Client: The target is a ribbon-helix-helix domain antitoxin from a Lactobacillales toxin-antitoxin system: MSFKIKGMKELERKLSQLSNSAKSLEGTNEVPLVELFSSVFMRKNTKFTSFEEFADNSSFDFTDLNSIPEKSLDQFVGETTKFSKWEEMLTKASEEWTLKQLGL

The starting design is a 75-residue minibinder: NEMTIEEVRSPGPYSQIRITFPSPEAFFEAVGYLLREKYGLNDEEFERLRRILAEELEKVKRRLRRERGGSEENQ

Structure prediction before any mutation:
């Protein structure tokens, strides 16, 4: 039995429980930026150890995301992270957050 | 697509993100895609997970029918 097959079997077991956890995530989930951008995510993908450090090293007010000029934010993301744009960073963090909530 | 992400203003120290899955079908489809990407699944592995996800989706649909259609199933 290969290591890959054993890993798949464990994943399949976890997925067989998914109907129980899916109810809490169906529809809309509002997630604070500090929870979305965990320290694990930030250390893996950026020059910073936390979202707070990322925000502190920017010139932007993350209490009001809609006020931040898109081009300026994208430039900062491109200079300090593995991503090219804020939307890409945001999408990746949201995907990892979703799987984390499911135990996957 | 299956998952949508919106930025929302918050009274807290930082904004919030609204992550939306509009239906059980959209949610299970999104999970399948994310797992394929995360683990680099080949077609056979993905197909195995798709079958399990379809079974889990059916469990959700049966539960929703019971919660809503308790009166309907008495007909």
């Amino acid at each position: 039995m290969s290591f890959k097959i054993k890993g798949m079997k464990e994943l399949e077991r976890k997925l067989s429980q998914l109907s129980n956890s899916a109810k809490s995530l169906e529809g809309t989930n509002e997630v604070p930026l500090v929870e979305l951008f965990s320290s694990v995510f930030m250390r893996k993908n950026t020059k910073f150890t936390s979202f707070e450090e990322f925000a502190d090293n920017s010139s932007f007010d993350f209490t009001d995301l809609n006020s931040i000029p898109e081009k300026s934010l994208d430039q900062f993301v491109g200079e300090t992270t593995k991503f090219s744009k804020w939307e890409e960073m945001l999408t990746k963090a949201s995907e990892e957050w979703t799987l984390k909530q499911l135990g996957l | 697509n299956e998952m949508t992400i919106e930025e929302v203003r918050s009274p807290g120290p930082y904004s919030q993100i609204r992550i939306t899955f509009p239906s059980p079908e959209a949610f299970f489809e999104a999970v399948g895609y994310l797992l394929r990407e995360k683990y680099g699944l080949n077609d056979e592995e993905f197909e195995r997970l798709r079958r399990i996800l379809a079974e889990e989706l059916e469990k959700v649909k049966r539960r929703l029918r019971r919660e809503r259609g308790g009166s309907e199933e008495n007909q």

How does it sit?

Consultant: The binder's second strand pairs with the target's strand, laying I17 and I19 against hydrophobic side chains. Its first strand rests on target L90, T91 and S94. Its two helices cover the target's helical stretch from M8 to L25, with the first also reaching E95, L99 and L102. All the structures and effects here are computed predictions of the interface, not measurements.

Client: What does L41→I do?

Consultant: Binder L41 lies in the loop between the helices, without a stable target contact. Predicted affinity is essentially unchanged. Isoleucine only grazes target L11, apparently adding little, so the starting design remains the parent.

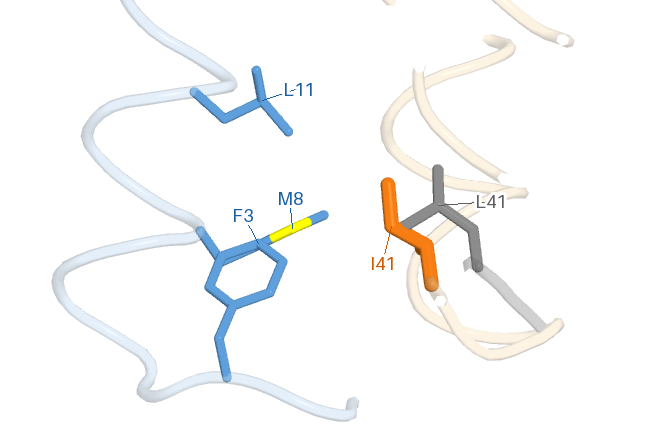
L41→I near target F3, M8 and L11, with the old side chain gray, the new one orange and target residues blue. Throughout, dashed lines are the polar contacts of just the one model drawn; some don't hold up in repeat predictions, and the text doesn't count them.

Client: And F28→V + K38→W?

Consultant: In the binder's first helix, F28 touches target L18, while K38 lies against target L99 and hydrogen-bonds to the backbone of L104. The modelled interface deteriorates. Valine loses L18, and tryptophan meets target E96 and L99 but lacks the hydrogen bond. Either loss could be responsible, and neither mutation is kept.

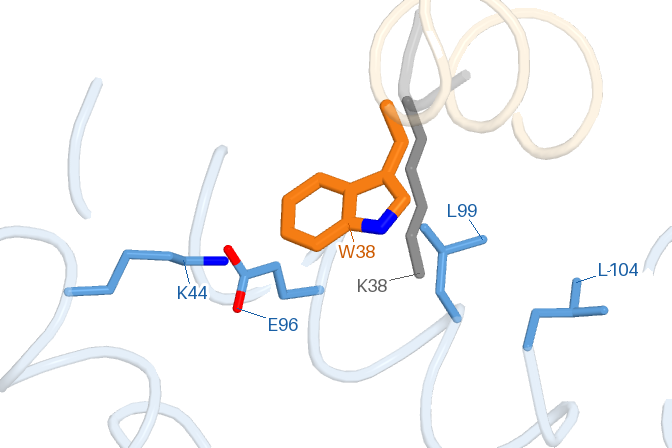
K38→W beside target E96, L99 and L104.

Client: What about E7→P + L49→W?

Consultant: E7, in the binder's first strand, touches target L65 and hydrogen-bonds to W86. L49, in its second helix, meets target M8, L11 and L15. Predicted affinity increases, and this variant becomes the parent. Proline retains only L65, while tryptophan keeps leucine's partners and adds packing and a hydrogen bond with target E12. Fuller coverage of that helix may explain the gain, though neither mutation is tested alone.

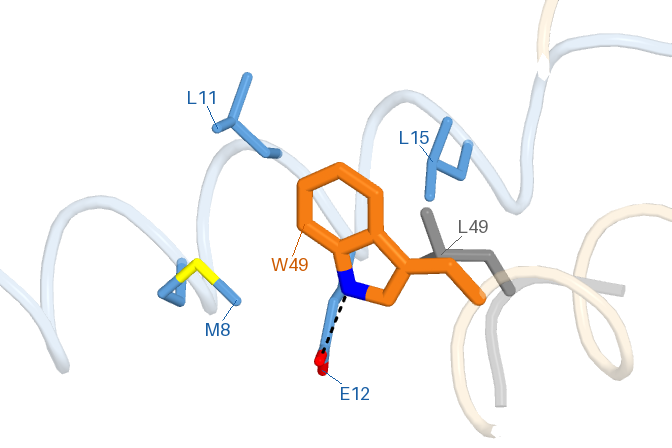
L49→W with target M8, L11, E12 and L15.

Client: How does Y39→L compare with that parent?

Consultant: Binder Y39, in the first helix, contacts target L11 and hydrogen-bonds to the backbone of L104. Predicted affinity is lower with leucine. It only brushes L11 and has no hydroxyl for the bond, so tyrosine's reach and polar tip probably both help.

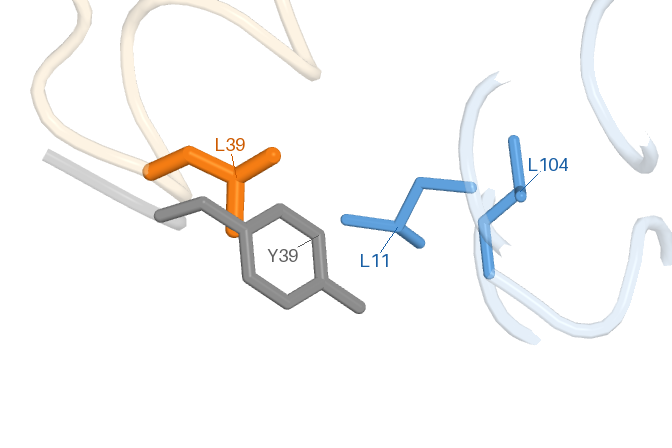
Y39→L with target L11 and L104.

Client: What happens with S15→G + A54→L?

Consultant: Binder S15 is a loop residue that hydrogen-bonds to the target backbone at L33, F62, T63 and L65. Binder A54, in the second helix, has no lasting contact. The modelled interface holds about level, and the parent stays. Glycine keeps only the bond to L33, and leucine finds no partner, suggesting that serine's other bonds are dispensable or offset nearby.

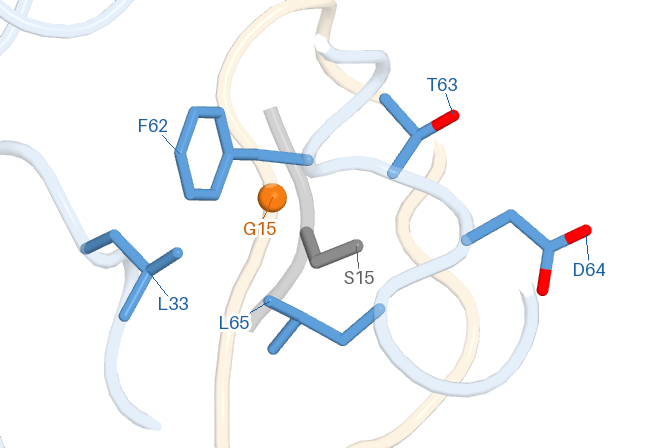
S15→G near target L33 and the loop from F62 to L65.

Client: And I5→L?

Consultant: I5, on the binder's first strand, rests against target L90, T91 and S94. The modelled interface improves, so L5 is carried forward. Leucine has the same partners, but binder M3 now reaches target S94 and binder P7 reaches target N66. Moving the side chain's branch point may let the strand settle better.

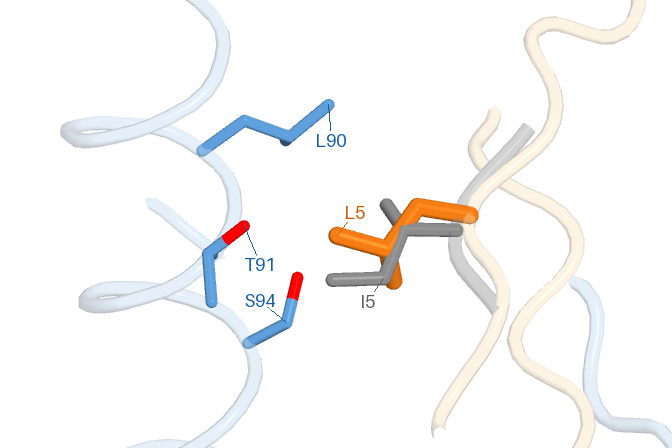
I5→L against target L90, T91 and S94.

Client: What does reversing a charge with K59→E do?

Consultant: K59, in the binder's second helix, touches target S19. Predicted affinity hardly moves, leaving the parent in place. Glutamate makes the same contact, so charge seems unimportant beside this neutral serine.

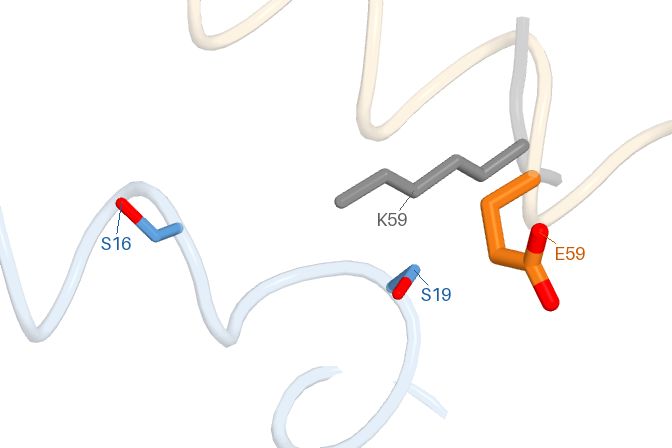
K59→E near target S16 and S19.

Client: How about F28→R?

Consultant: Binder F28 has its ring against target L18. Predicted affinity decreases sharply. Arginine finds no stable partner, and binder R48, W49 and I52 each lose an interaction with target E12. A charged group probably suits this hydrophobic spot poorly, unsettling the neighbouring helix too.

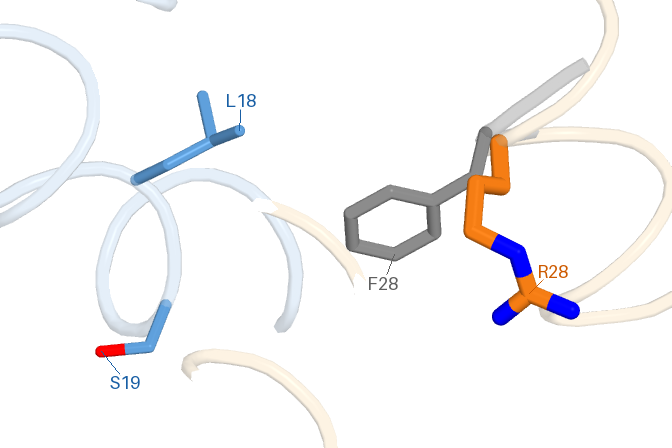
F28→R beside target L18 and S19.

Client: And S15→I?

Consultant: Binder S15 bonds to the backbone of target L33 and the loop around F62. Here the modelled interface deteriorates badly. Isoleucine leans on L33 and bonds through its backbone to target V31 instead, while the salt bridge from binder R9 to target D64 disappears. Since the glycine variant holds level, bulk is the likelier problem than the missing hydroxyl.

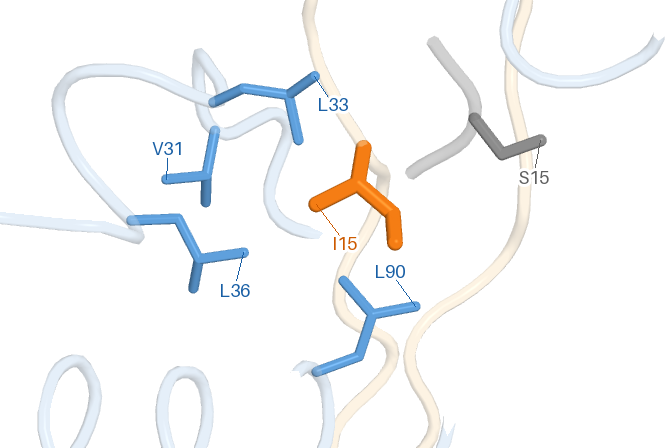
S15→I, with the old binder laid onto the new pose, near target V31, L33, L36 and L90.

Client: What comes of L34→M?

Consultant: L34, in the binder's first helix, lies against target E95 and L99. Predicted affinity is higher, and M34 joins the parent. Methionine keeps both partners and adds target T98, which binder F21 gives up. Its longer, flexible chain plausibly follows this helical surface more closely.

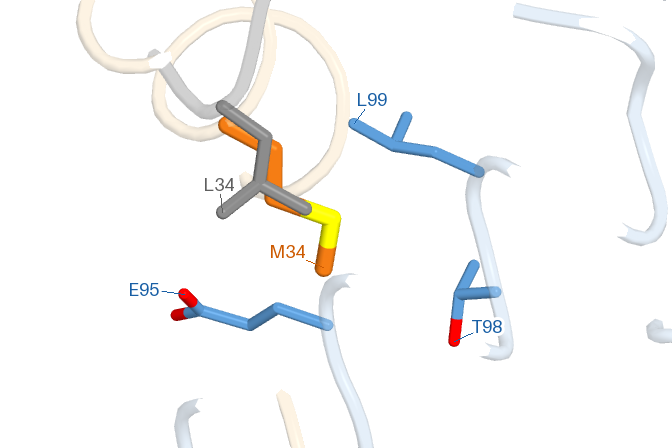
L34→M against target E95, T98 and L99.

Client: And next door, L35→F?

Consultant: In this parent, binder L35 touches target L99 and L104. The modelled interface deteriorates. Phenylalanine trades both for target L15, suggesting that the ring fits less well than leucine against the end of the target chain.

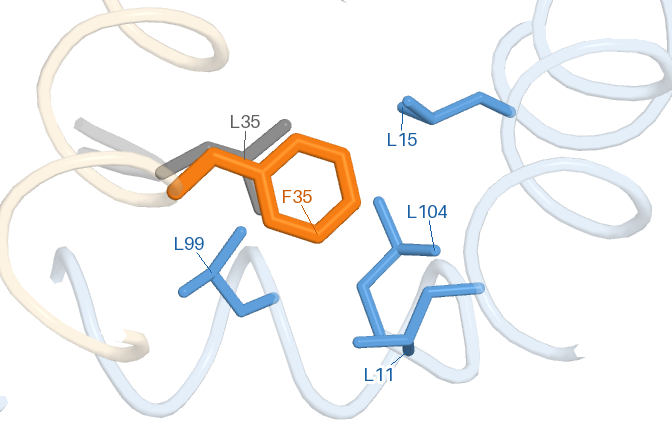
L35→F among target L11, L15, L99 and L104.

Client: What about P13→Q + I17→N?

Consultant: The binder's loop residue P13 skims target F62 and T63. Its I17 pairs backbones with target V31 and nestles against L33, L36 and L90. Predicted affinity is far lower. Glutamine remains peripheral, while asparagine keeps the pairing but loses L33. A polar amide among leucines is the likely cost, although losing proline's rigidity could also contribute.

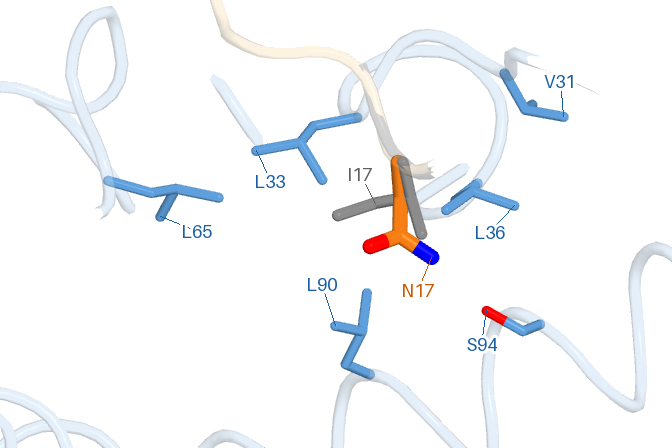
I17→N with target V31, L33, L36 and L90.

Client: How does E56→K fare?

Consultant: E56, in the binder's second helix, contacts target S16, L18 and S19, hydrogen-bonding to the backbone of L18 and S19 and to the S19 side chain. Predicted affinity decreases. Lysine touches only S16, bonding to its backbone. The site probably favors a hydrogen-bond acceptor, a role lysine's side chain cannot fill.

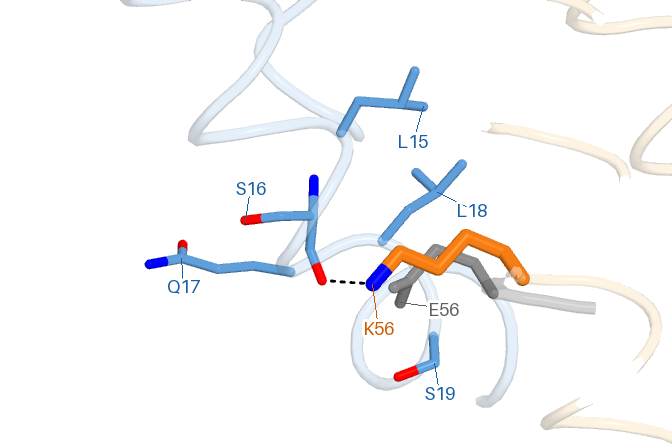
E56→K along target L15 to S19.

Client: And Q16→D + R63→Q?

Consultant: Q16, on the binder's second strand, touches target V31 and P32. R63, on its second helix, lies against the similarly charged target K23 and forms a salt bridge with E26. The modelled interface is about as good as before, and the parent stands. Aspartate keeps its predecessor's contacts but sits near the negative target E30, while Q63 touches only K23. Losing both an attraction and a repulsion at binder position 63 may even out.

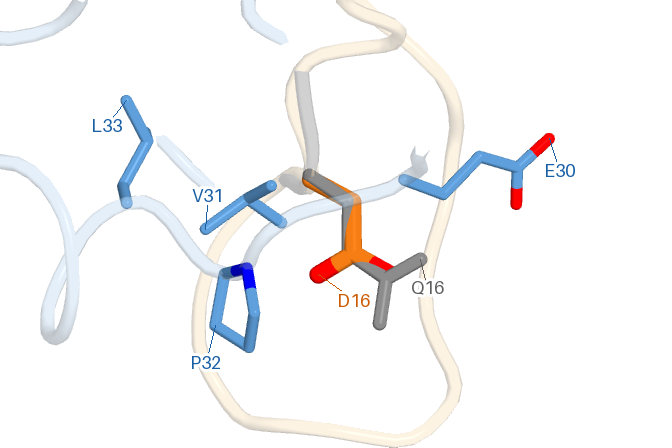
Q16→D beside target E30, V31, P32 and L33.

Client: What of F28→Y + R63→K?

Consultant: Binder F28 meets target L18, and binder R63 meets target K23 and E26. Predicted affinity stays much the same, so neither mutation is adopted. Tyrosine retains L18 and hydrogen-bonds to E26, while lysine has no consistent contact. This fits a preference for an aromatic ring at binder position 28, though the two effects could be cancelling.

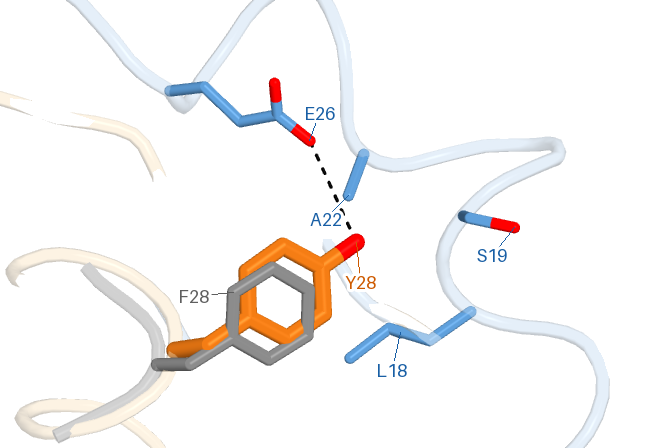
F28→Y with target L18, S19, A22 and E26.

Client: What does Q16→D do alone?

Consultant: It replaces the binder glutamine lying over target V31 and P32. There is no appreciable change in predicted affinity, and Q16 stays. Aspartate preserves both contacts, and its proximity to target E30 seems to cost little.

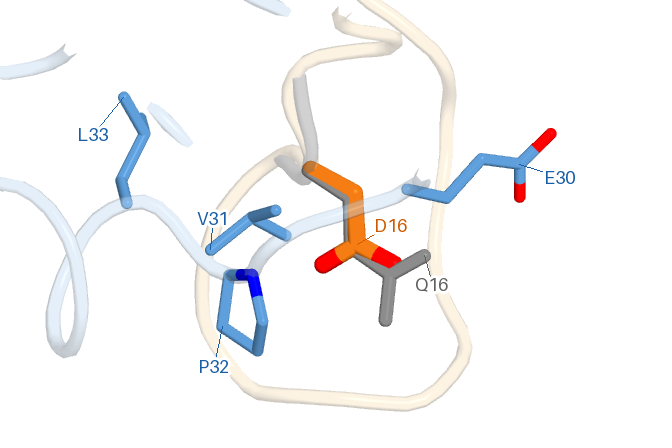
Q16→D alone, near target E30, V31 and P32.

Client: And I19→F?

Consultant: Binder I19 pairs backbones with target N29 and rests on V31 and W97. With phenylalanine, the modelled interface deteriorates. The pairing and W97 contact survive, but the ring meets target N29 and S94 instead of V31. It may be too large to sit where isoleucine does.

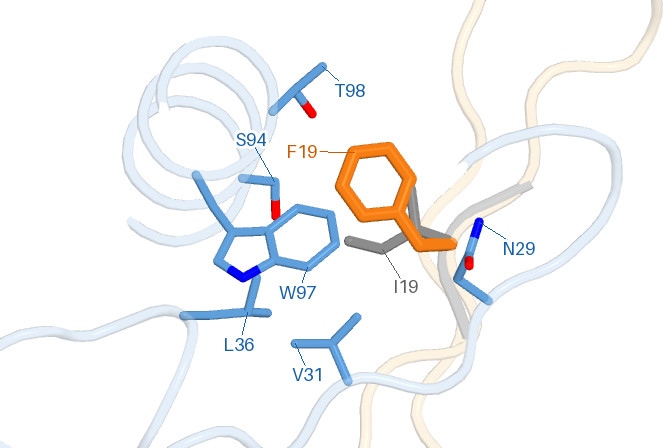
I19→F among target N29, V31, S94 and W97.

Client: How about I52→V?

Consultant: I52, in the binder's second helix, touches target E12 and L15. Predicted affinity is comparable, and the parent is retained. Valine keeps both partners and also meets target S16, so isoleucine's extra carbon appears unnecessary.

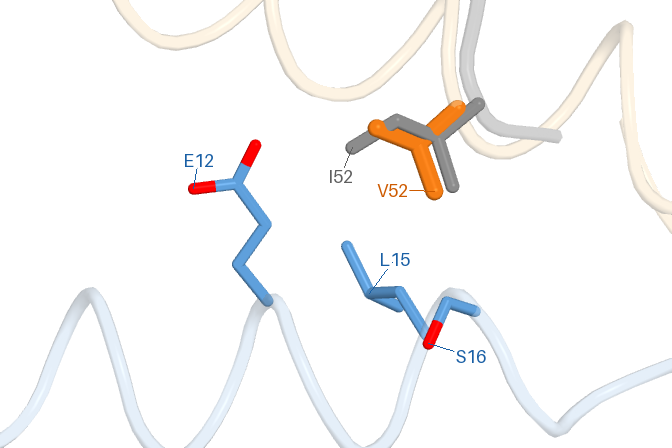
I52→V against target E12, L15 and S16.

Client: Which design comes out best overall?

Consultant: The one carrying I5→L + E7→P + L34→M + L49→W. Its predicted affinity is far higher than the starting design's, and its interface is modelled with confidence.

Its sequence is: NEMTLEPVRSPGPYSQIRITFPSPEAFFEAVGYMLREKYGLNDEEFERWRRILAEELEKVKRRLRRERGGSEENQ

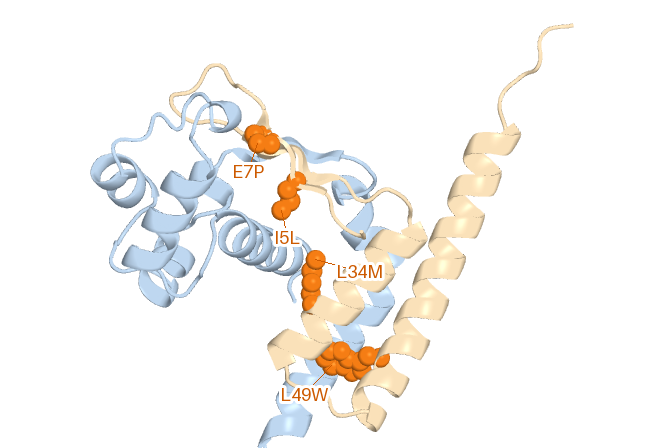
The final complex, with the target pale blue, the binder pale orange and side chains that differ from the start as orange spheres.

Client: So what does this target want from a binder?

Consultant: The predictions favor a paired strand supported by medium-sized hydrophobic side chains: isoleucine at binder positions 17 and 19, and leucine at 5 on the first strand. Position 15 does best when small, with serine or apparently glycine.

On the binder's first helix, they favor an aromatic ring at 28, methionine at 34, leucine at 35 and tyrosine at 39, all facing target leucines. On the second, they favor glutamate at 56 to accept hydrogen bonds around target S19. Tryptophan at binder position 49 and proline at 7 are favored as a pair.

Binder positions 16, 41, 52, 54, 59 and 63 appear to tolerate the substitutions tried. The predictions argue against bulk at 15, phenylalanine at 19 or 35, a shorter nonpolar residue at 39, and positive charge at 28 or 56. A polar residue at 17, valine at 28 and tryptophan at 38 also look unfavorable, though that evidence comes only from paired mutations.